Tuning a minibinder against an ABC transporter ATP-binding protein

The starting design is a 67-residue, three-helix minibinder that lays its first helix across the target, the ATP-binding protein of an ABC-2 type transport system from Bacillota. Every structure and binding outcome here comes from computation, not experiment.

Target sequence: MNALEIKNLTKVFDKVTPIKNLNLSVKTGNIFGFLGKNGAGKTTTLKMITGLIKPTSGDIFIKDKKVILGGGTTNCHIGFLPDVPEFYGYMTPREYLKLSGELYGMNSRHINERSQDLLNLVGLDGVNSNRRIGGFSKGMKQRLGIAQALIHNPELILLDEPTSALDPVGRREILDIISSLNHKHTVIFSTHILSDVERICDTIGVLNEGSLSLEGSIEDIKQIYSSQNLKVQILEKDHLKEILKAFSAFDTVKNIRLTDDTLMIYSNNIALCSRNICSFLNNKGLTLKHLEIYECNLEEVFMEVIKNE

Starting design: MSKHPLLLFHFFQEILKYEKKQFKGPPNEKKFFKKVKKILKKAKKYLKKNENSDISIEELFEKFYKN

Predicted starting complex, target first:
């Protein structure tokens, strides 16, 4: 079941077309990573999903209800954290959350209980209740923005660059908060940072110049572009060319290369190949220096996809 | 339940953004907050009467804040 359906979405601003015939589906309960360079159309897409911006053409559906400008009936199902959330610095966090909760029609008792839970969730429960937002760090403001986006317990939450401009510790803590929303909410977050996507997302979409160049689960993408390799080094470097020739004759070796004194071996059976390598080296009296099984990282996969555009 | 809570909250965001650009801050926090709440209440009533119409943040800002 899909929480979000985008069908043939296009947006034109004067002479710029940030989104060109975009199609996207997001499953309920998943964390979807919307990856792309700044200016690729991520923010514009998120704003169209909320109903804050009207598409030039195409349709967006949230739980089978069409999104209209201003949001209509989909408004109450969506939480949205923009890239730079705005705060009135003289408010306390609870006053900010109360304003938001009142707009969603929540009564005071429900707001108070929900606010306490959310401040705990985002790690702001230890902050003095009288402290004003004007004194908050960027990380504290982002945490409060996440809490605000969650005040009404939305089915779909949209986070625009939620880790941007945070130090490594703050970024990791924000990602942990987002990860904890899994199954209870459907999450879409935009980022230009590959490691954020790899860390917490179930599925991804790569937006390149207004078009989606890649979409799928991270595991499926790795499997399609995966290259399971062995890295082998021996101490007796003067034997490397002889070893290259011998290993290339193994049934378990599909391809082999020698690069900087390291044998790079692709195999259809890593376990058997590893054992055959070790047995051969032992029988020849050669010394294994290094043996490692490795996979292409996600960045290498994305570079291959973007190149084949 | 209101049908435009997300729009109204982001209208509030735009008011804050506008004030940040135009002034060093409001002269009195109670007066400013009271004014904003009144504007949001008026916008909410307008949106309730026009719940199936396309309504932008720019329209709300022109109608209820700049006047």
């Amino acid at each position: 079941m899909n929480a979000l359906e985008i069908k043939n979405l296009t947006k034109v601003f004067d002479k710029v077309t940030p989104i060109k015939n975009l199609n996207l589906s997001v499953k309920t309960g998943n964390i979807f990573g919307f990856l792309g360079k700044n200016g690729a159309g991520k923010t514009t897409t998120l704003k169209m999903i909320t109903g804050l911006i009207k598409p030039t053409s195409g349709d967006i559906f949230i739980k089978d209800k069409k999104v209209i400008l201003g949001g209509g009936t989909t408004n109450c199902h969506i939480g949205f954290l923009p890239d730079v959330p705005e705060f009135y610095g003289y408010m306390t966090p609870r006053e900010y959350l109360k304003l938001s909760g009142e707009l969603y029609g929540m009564n005071s008792r429900h707001i108070n209980e929900r606010s306490q839970d959310l401040l705990n969730l985002v790690g702001l429960d230890g902050v003095n209740s009288n402290r004003r937002i004007g004194g908050f760090s960027k990380g504290m403001k982002q945490r409060l923005g996440i809490a605000q986006a969650l005040i009404h317990n939305p089915e779909l939450i949209l986070l625009d660059e939620p880790t941007s401009a945070l130090d490594p510790v703050g970024r990791r803590e924000i990602l942990d908060i987002i990860s904890s929303l899994n199954h209870k909410h459907t999450v879409i977050f935009s980022t230009h940072i590959l490691s954020d996507v790899e860390r917490i997302c179930d599925t991804i979409g790569v937006l390149n110049e207004g078009s989606l160049s890649l979409e799928g689960s991270i595991e499926d993408i790795k499997q399609i572009y995966s290259s399971q390799n062995l890295k082998v080094q021996i101490l007796e470097k003067d034997h490397l060319k002889e070893i290259l020739k011998a290993f290339s004759a193994f049934d378990t070796v599909k391809n082999i290369r020698l690069t900087d004194d390291t044998l790079m071996i692709y195999s259809n059976n890593i376990a058997l190949c590893s054992r055959n390598i070790c047995s051969f080296l032992n029988n020849k009296g050669l010394t294994l220096k290094h043996l490692e099984i490795y996979e292409c990282n996600l960045e290498e996969v994305f570079m291959e996809v973007i190149k084949n555009e | 339940m209101s049908k435009h809570p997300l729009l109204l909250f982001h209208f509030f965001q735009e008011i804050l953004k506008y004030e940040k650009k135009q002034f060093k801050g409001p002269p009195n926090e109670k007066k400013f907050f009271k004014k904003v709440k009144k504007i949001l209440k008026k916008a909410k009533k307008y949106l309730k009467k026009n719940e199936n119409s396309d309504i932008s943040i720019e329209e709300l800002f022109e109608k209820f804040y700049k006047n």

Near the start of helix 1, binder Leu6 nestles among target Thr50, Leu52, Asn75 and Ile78, and the backbones of binder Leu6 and Leu7 hydrogen-bond to that asparagine. Binder Phe9 and Phe12 cover a largely hydrophobic patch around target Tyr96, Leu99 and Leu103. Farther along, binder Gln13, Leu16, Lys17 and Lys20 meet the target's Glu86–Tyr88 loop. Helix 2 also reaches target Tyr88, while the loop before helix 3 pairs with the backbone of target Leu69 and Gly70.

Each variant carries replacements in the binder and is compared with the template, the best design so far, initially the starting design.

Gln13→His + Glu29→Leu + Leu40→Phe makes predicted binding much weaker. His13 keeps glutamine's hydrogen bond to the backbone of target Glu86 but loses the one to Tyr96. In helix 2, Leu29 still touches target Tyr88 but gives up Tyr90 and a salt bridge to Arg132, while Phe40 gains contact with target Leu103. The lost Tyr96 bond may matter, though no replacement is tested alone.

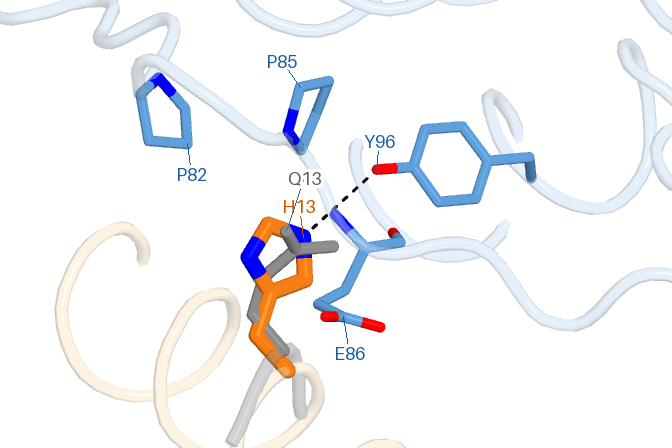
Gln13→His beside target Pro82, Pro85, Glu86 and Tyr96, with the old side chain gray, the new one orange and target residues blue. Each close-up shows one of several predicted models, with close polar atoms joined by dashes; the description keeps to bonds found in a majority of the models.

Met1→Phe + Phe9→Gln + Glu29→Trp is predicted to weaken binding. Phe9 lies against target Tyr96, Ser100, Leu103 and Gln148; glutamine hydrogen-bonds to the first two but leaves Leu103. Trp29 retains both target tyrosines, Tyr88 and Tyr90, and binder position 1 stays peripheral. The new polar bonds may not repay the loss of a buried aromatic ring.

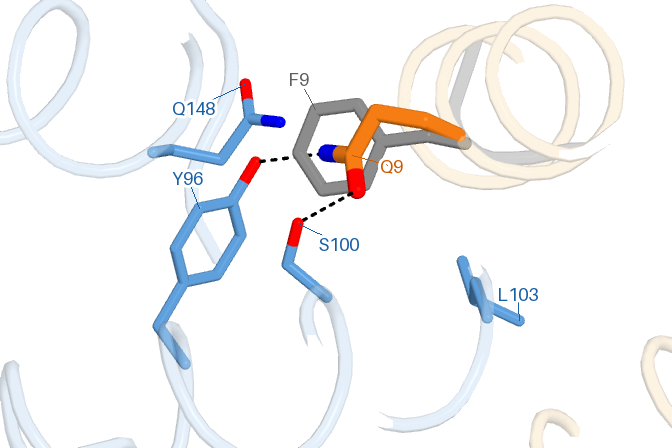
Phe9→Gln among target Tyr96, Ser100, Leu103 and Gln148.

With Glu29→Ile + Phe32→Ile + Ile55→Met, predicted binding is greatly reduced. The binder shifts, bringing Ile29 against target Met91 and Leu99. Ile32 lacks the ring's contact with target Tyr88, and Met55 loses the backbone pairing with target Leu69 and Gly70. Even binder Leu6 loses its bond to target Asn75, so the disturbance extends well beyond the replaced residues.

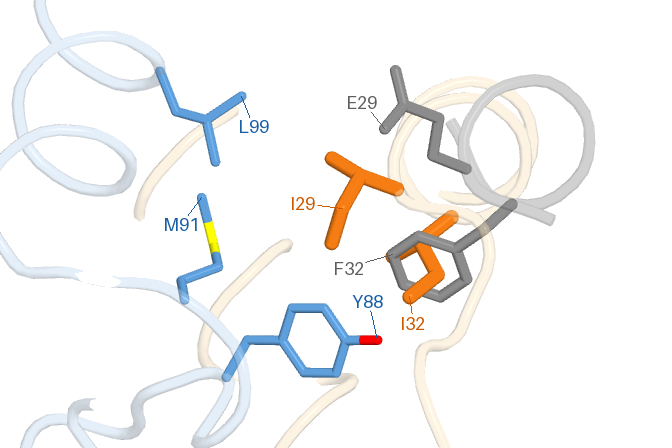
Glu29→Ile and Phe32→Ile near target Tyr88, Met91 and Leu99, with the old binder overlaid on the new pose.

Leu16→Pro + Glu29→Lys + Ile55→Thr underperforms by a wide margin in silico. Leu16 spans target Glu86, Phe87 and Tyr88, whereas proline reaches only the last and, lacking a backbone NH, may distort helix 1. In a shifted pose, Lys29 forms a salt bridge with target Glu102, but Thr55 no longer holds the target.

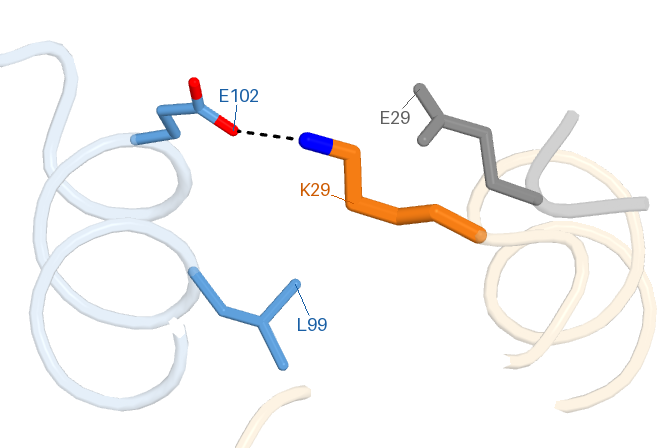
Glu29→Lys near target Leu99 and Glu102, with the old binder superimposed on the new pose.

For Phe12→Leu + Gln13→Arg + Lys20→Glu, predicted binding is far weaker. Leu12 keeps target Leu99 but not Tyr96. Arg13 trades both of glutamine's hydrogen bonds for one to the backbone of target Val84. Glu20 loses the salt bridge to target Glu86 and plausibly repels that acidic side chain.

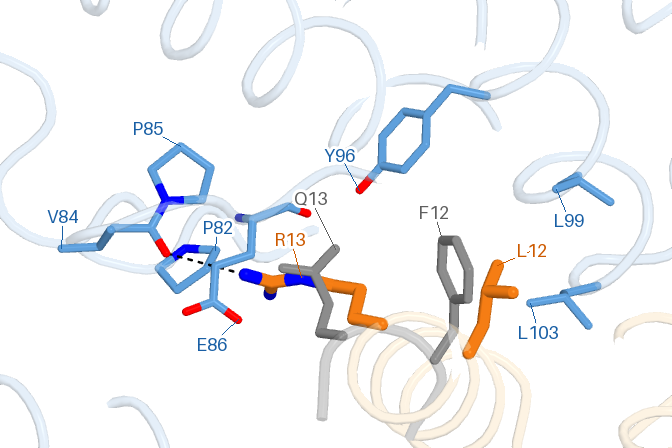
Gln13→Arg and Phe12→Leu near target Val84, Glu86, Tyr96 and Leu99.

Leu7→Tyr + Leu8→Lys + Glu29→Leu is predicted to weaken binding sharply. Binder position 7 loosens from target Gly70 and Asn75, and position 8 leaves target Leu103, a nonpolar neighbor probably ill suited to lysine. Leu29 retains target Tyr88, but the binder moves and its Phe9 slips off target Ser100 and Leu103.

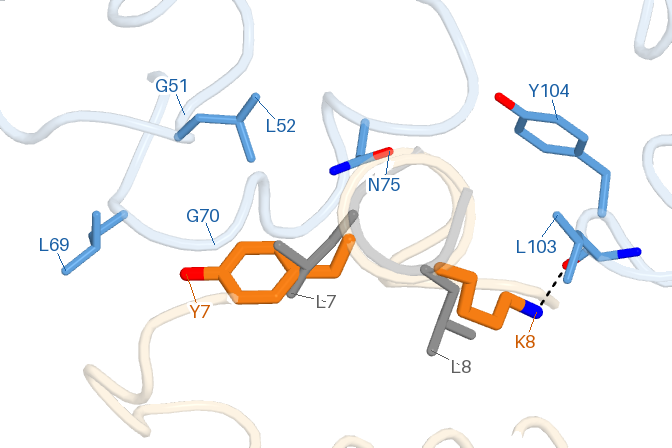
Leu7→Tyr and Leu8→Lys near target Gly70, Asn75, Leu103 and Tyr104.

Predicted binding is also much reduced by Leu6→Ile + Phe12→Val + Asn52→Val. Ile6 keeps leucine's neighbors and adds target Phe80, yet both backbone bonds to target Asn75 disappear. The small Val12 only grazes target Leu99, and binder position 52 stays off the interface. Filling the same pocket may be insufficient if the backbone sits differently.

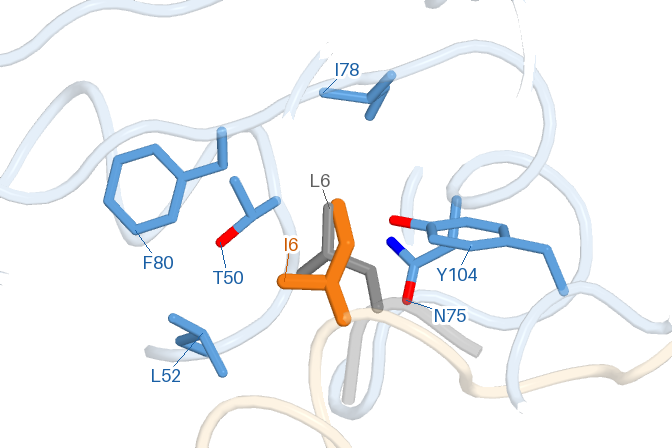
Leu6→Ile among target Thr50, Leu52, Asn75, Ile78 and Phe80.

Leu7→Tyr + Leu8→Tyr + Phe32→Tyr gives far weaker predicted binding. Tyr7 adds contact with target Leu52, but Tyr8 and Tyr32 merely brush their predecessors' partners, target Leu103 and Tyr88. Again both backbone bonds to target Asn75 vanish, suggesting that bulky rings hinder the seating of helix 1.

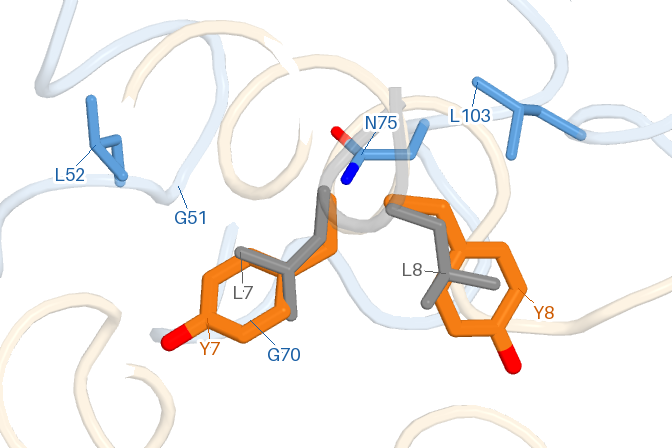
Leu7→Tyr and Leu8→Tyr beside target Leu52, Gly70, Asn75 and Leu103.

The variant Leu6→Tyr + Gln13→Ile + Glu29→Val greatly underperforms the template in silico. Tyr6, perhaps too large for leucine's pocket, touches only target Asn75, and the backbone bonds there are lost. Isoleucine's side chain cannot supply the hydrogen bonds of binder Gln13, and Val29 retains only target Tyr90.

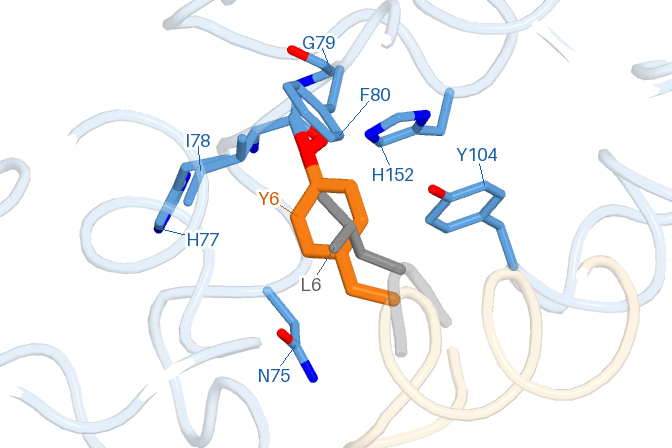
Leu6→Tyr near target Asn75, Ile78, Phe80 and Tyr104.

With Ser2→Met + His4→Arg + Glu29→Phe, predicted binding is essentially unchanged, and the template stays. Two formerly marginal positions engage: Met2 meets target Tyr104 and Gly105, and Arg4 bonds to the backbone of target Leu69. Phe29 touches only target Tyr90. Either the salt bridge to target Arg132 contributes little, or the new contacts offset its loss.

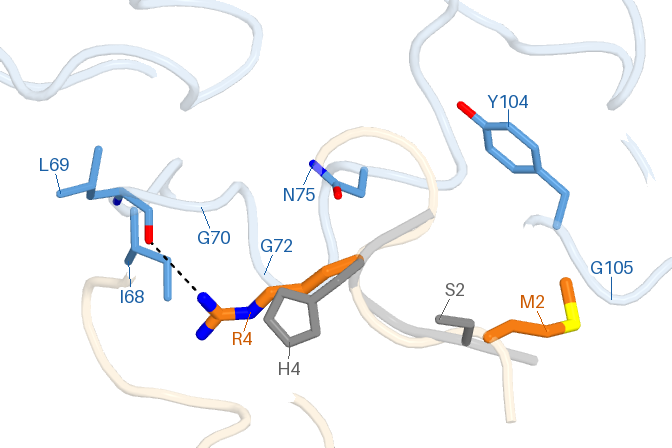
His4→Arg and Ser2→Met near target Leu69, Gly70, Gly72, Tyr104 and Gly105.

Leu16→Ile + Gly25→Asn + Glu29→Pro leaves predicted binding about the same and is not carried forward. Ile16 covers the same target loop residues as leucine, and binder position 25 remains without a steady partner. Pro29 keeps target Tyr88 and Tyr90 without the salt bridge. Since no new contact compensates, that bridge appears dispensable.

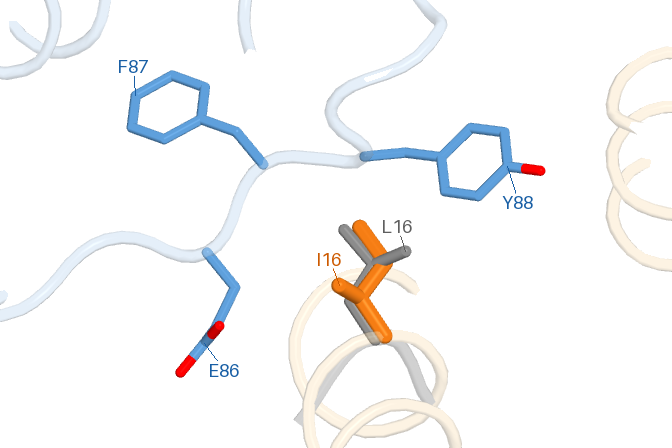
Leu16→Ile against target Glu86, Phe87 and Tyr88.

Ser2→Phe + Pro5→Gly + Asp54→Glu is predicted to strengthen binding, and this variant becomes the template. Phe2 rests on target Tyr104 and pairs with its backbone. Gly5 largely surrenders proline's contacts with target Asn75, Leu103 and Tyr104, but its flexibility may help the N-terminus settle, as binder Met1 and Leu6 now meet that tyrosine too. The longer binder Glu54 preserves the salt bridge to target Lys54 and contact with Leu69 while also reaching Ile68. The gain belongs to the three replacements together.

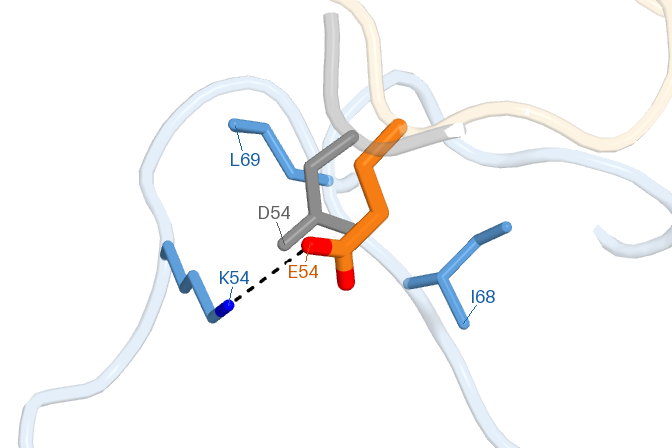
Binder Asp54→Glu beside target Lys54, Ile68 and Leu69.

Phe12→Met + Leu16→Ile + Phe33→Lys outperforms that template in silico, and all three replacements are kept. In the outgoing template, Phe12 touches only target Leu99; flexible methionine also reaches target Tyr88, Tyr96 and Leu103. Ile16 preserves leucine's contacts, Lys33 lets go of target Tyr88 and Met91, and binder His10 gains a bond to the backbone of target Phe80. Methionine's broader fit is a plausible contributor, though it is not isolated.

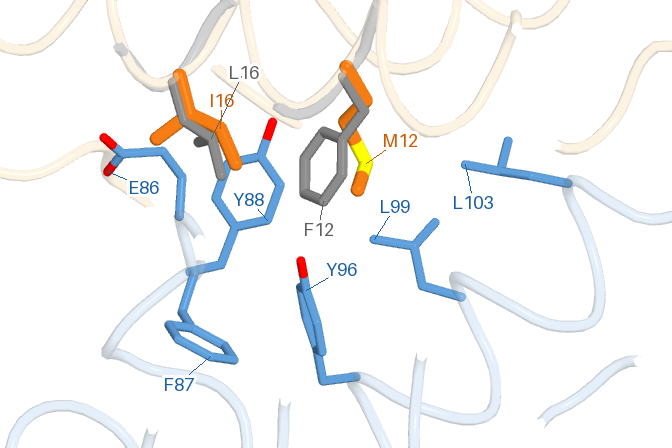
Phe12→Met and Leu16→Ile near target Glu86, Phe87, Tyr88, Tyr96, Leu99 and Leu103.

For Leu8→Phe + Ile16→Asn + Ser53→Thr, predicted binding is much weaker, so the template stands. Phe8 hardly reaches leucine's partner, target Leu103. Asn16 hydrogen-bonds to target Glu86 but abandons Phe87, and binder position 53 remains marginal. Binder Met12 also loses target Tyr96. Reduced hydrophobic packing probably outweighs the added polar bond.

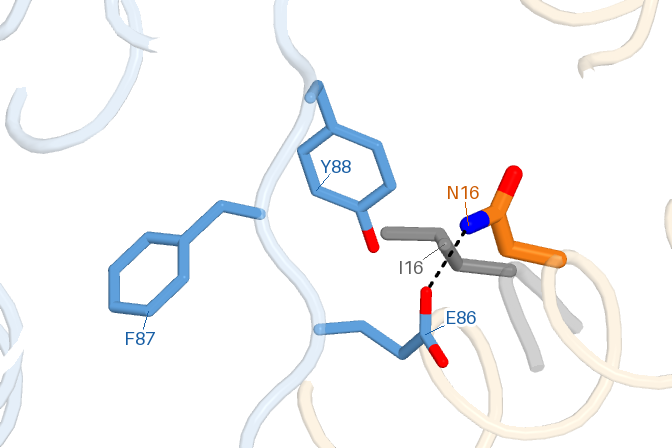
Ile16→Asn beside target Glu86, Phe87 and Tyr88.

The best design overall carries Ser2→Phe + Pro5→Gly + Phe12→Met + Leu16→Ile + Phe33→Lys + Asp54→Glu. Its predicted binding is stronger than the starting design's, and its interface is modelled with confidence.

Final design: MFKHGLLLFHFMQEIIKYEKKQFKGPPNEKKFKKKVKKILKKAKKYLKKNENSEISIEELFEKFYKN

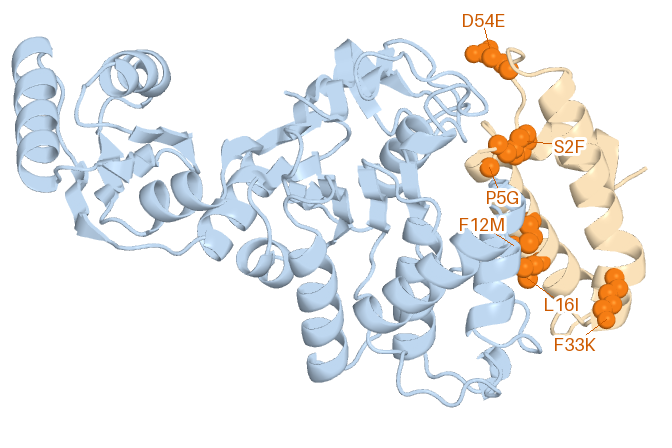
The final complex, with the target pale blue, the binder pale orange and side chains that differ from the start as orange spheres.

Against this target, the predictions favor a closely seated first helix. That means leucines at binder positions 6 and 7, with their backbones bonded to target Asn75, and nonpolar Leu8, Phe9 and Met12 over the target's Tyr96–Leu103 patch. Binder Gln13 supplies an amide bridging target Glu86 and Tyr96, position 16 takes leucine or isoleucine, and Lys20 complements the negative charge of target Glu86.

At the edges, the favored combination places binder Phe2 on target Tyr104, glycine at position 5, an acidic residue opposite target Lys54, Ile55 along target Gly70 and Phe32 on target Tyr88. Binder positions 29 and 33 appear more forgiving. Because replacements come in groups, each preference is an inference, but the predictions argue against bulky rings at positions 6 to 8, proline in the middle of helix 1, and trading hydrophobic packing at positions 9 or 16 for hydrogen bonds.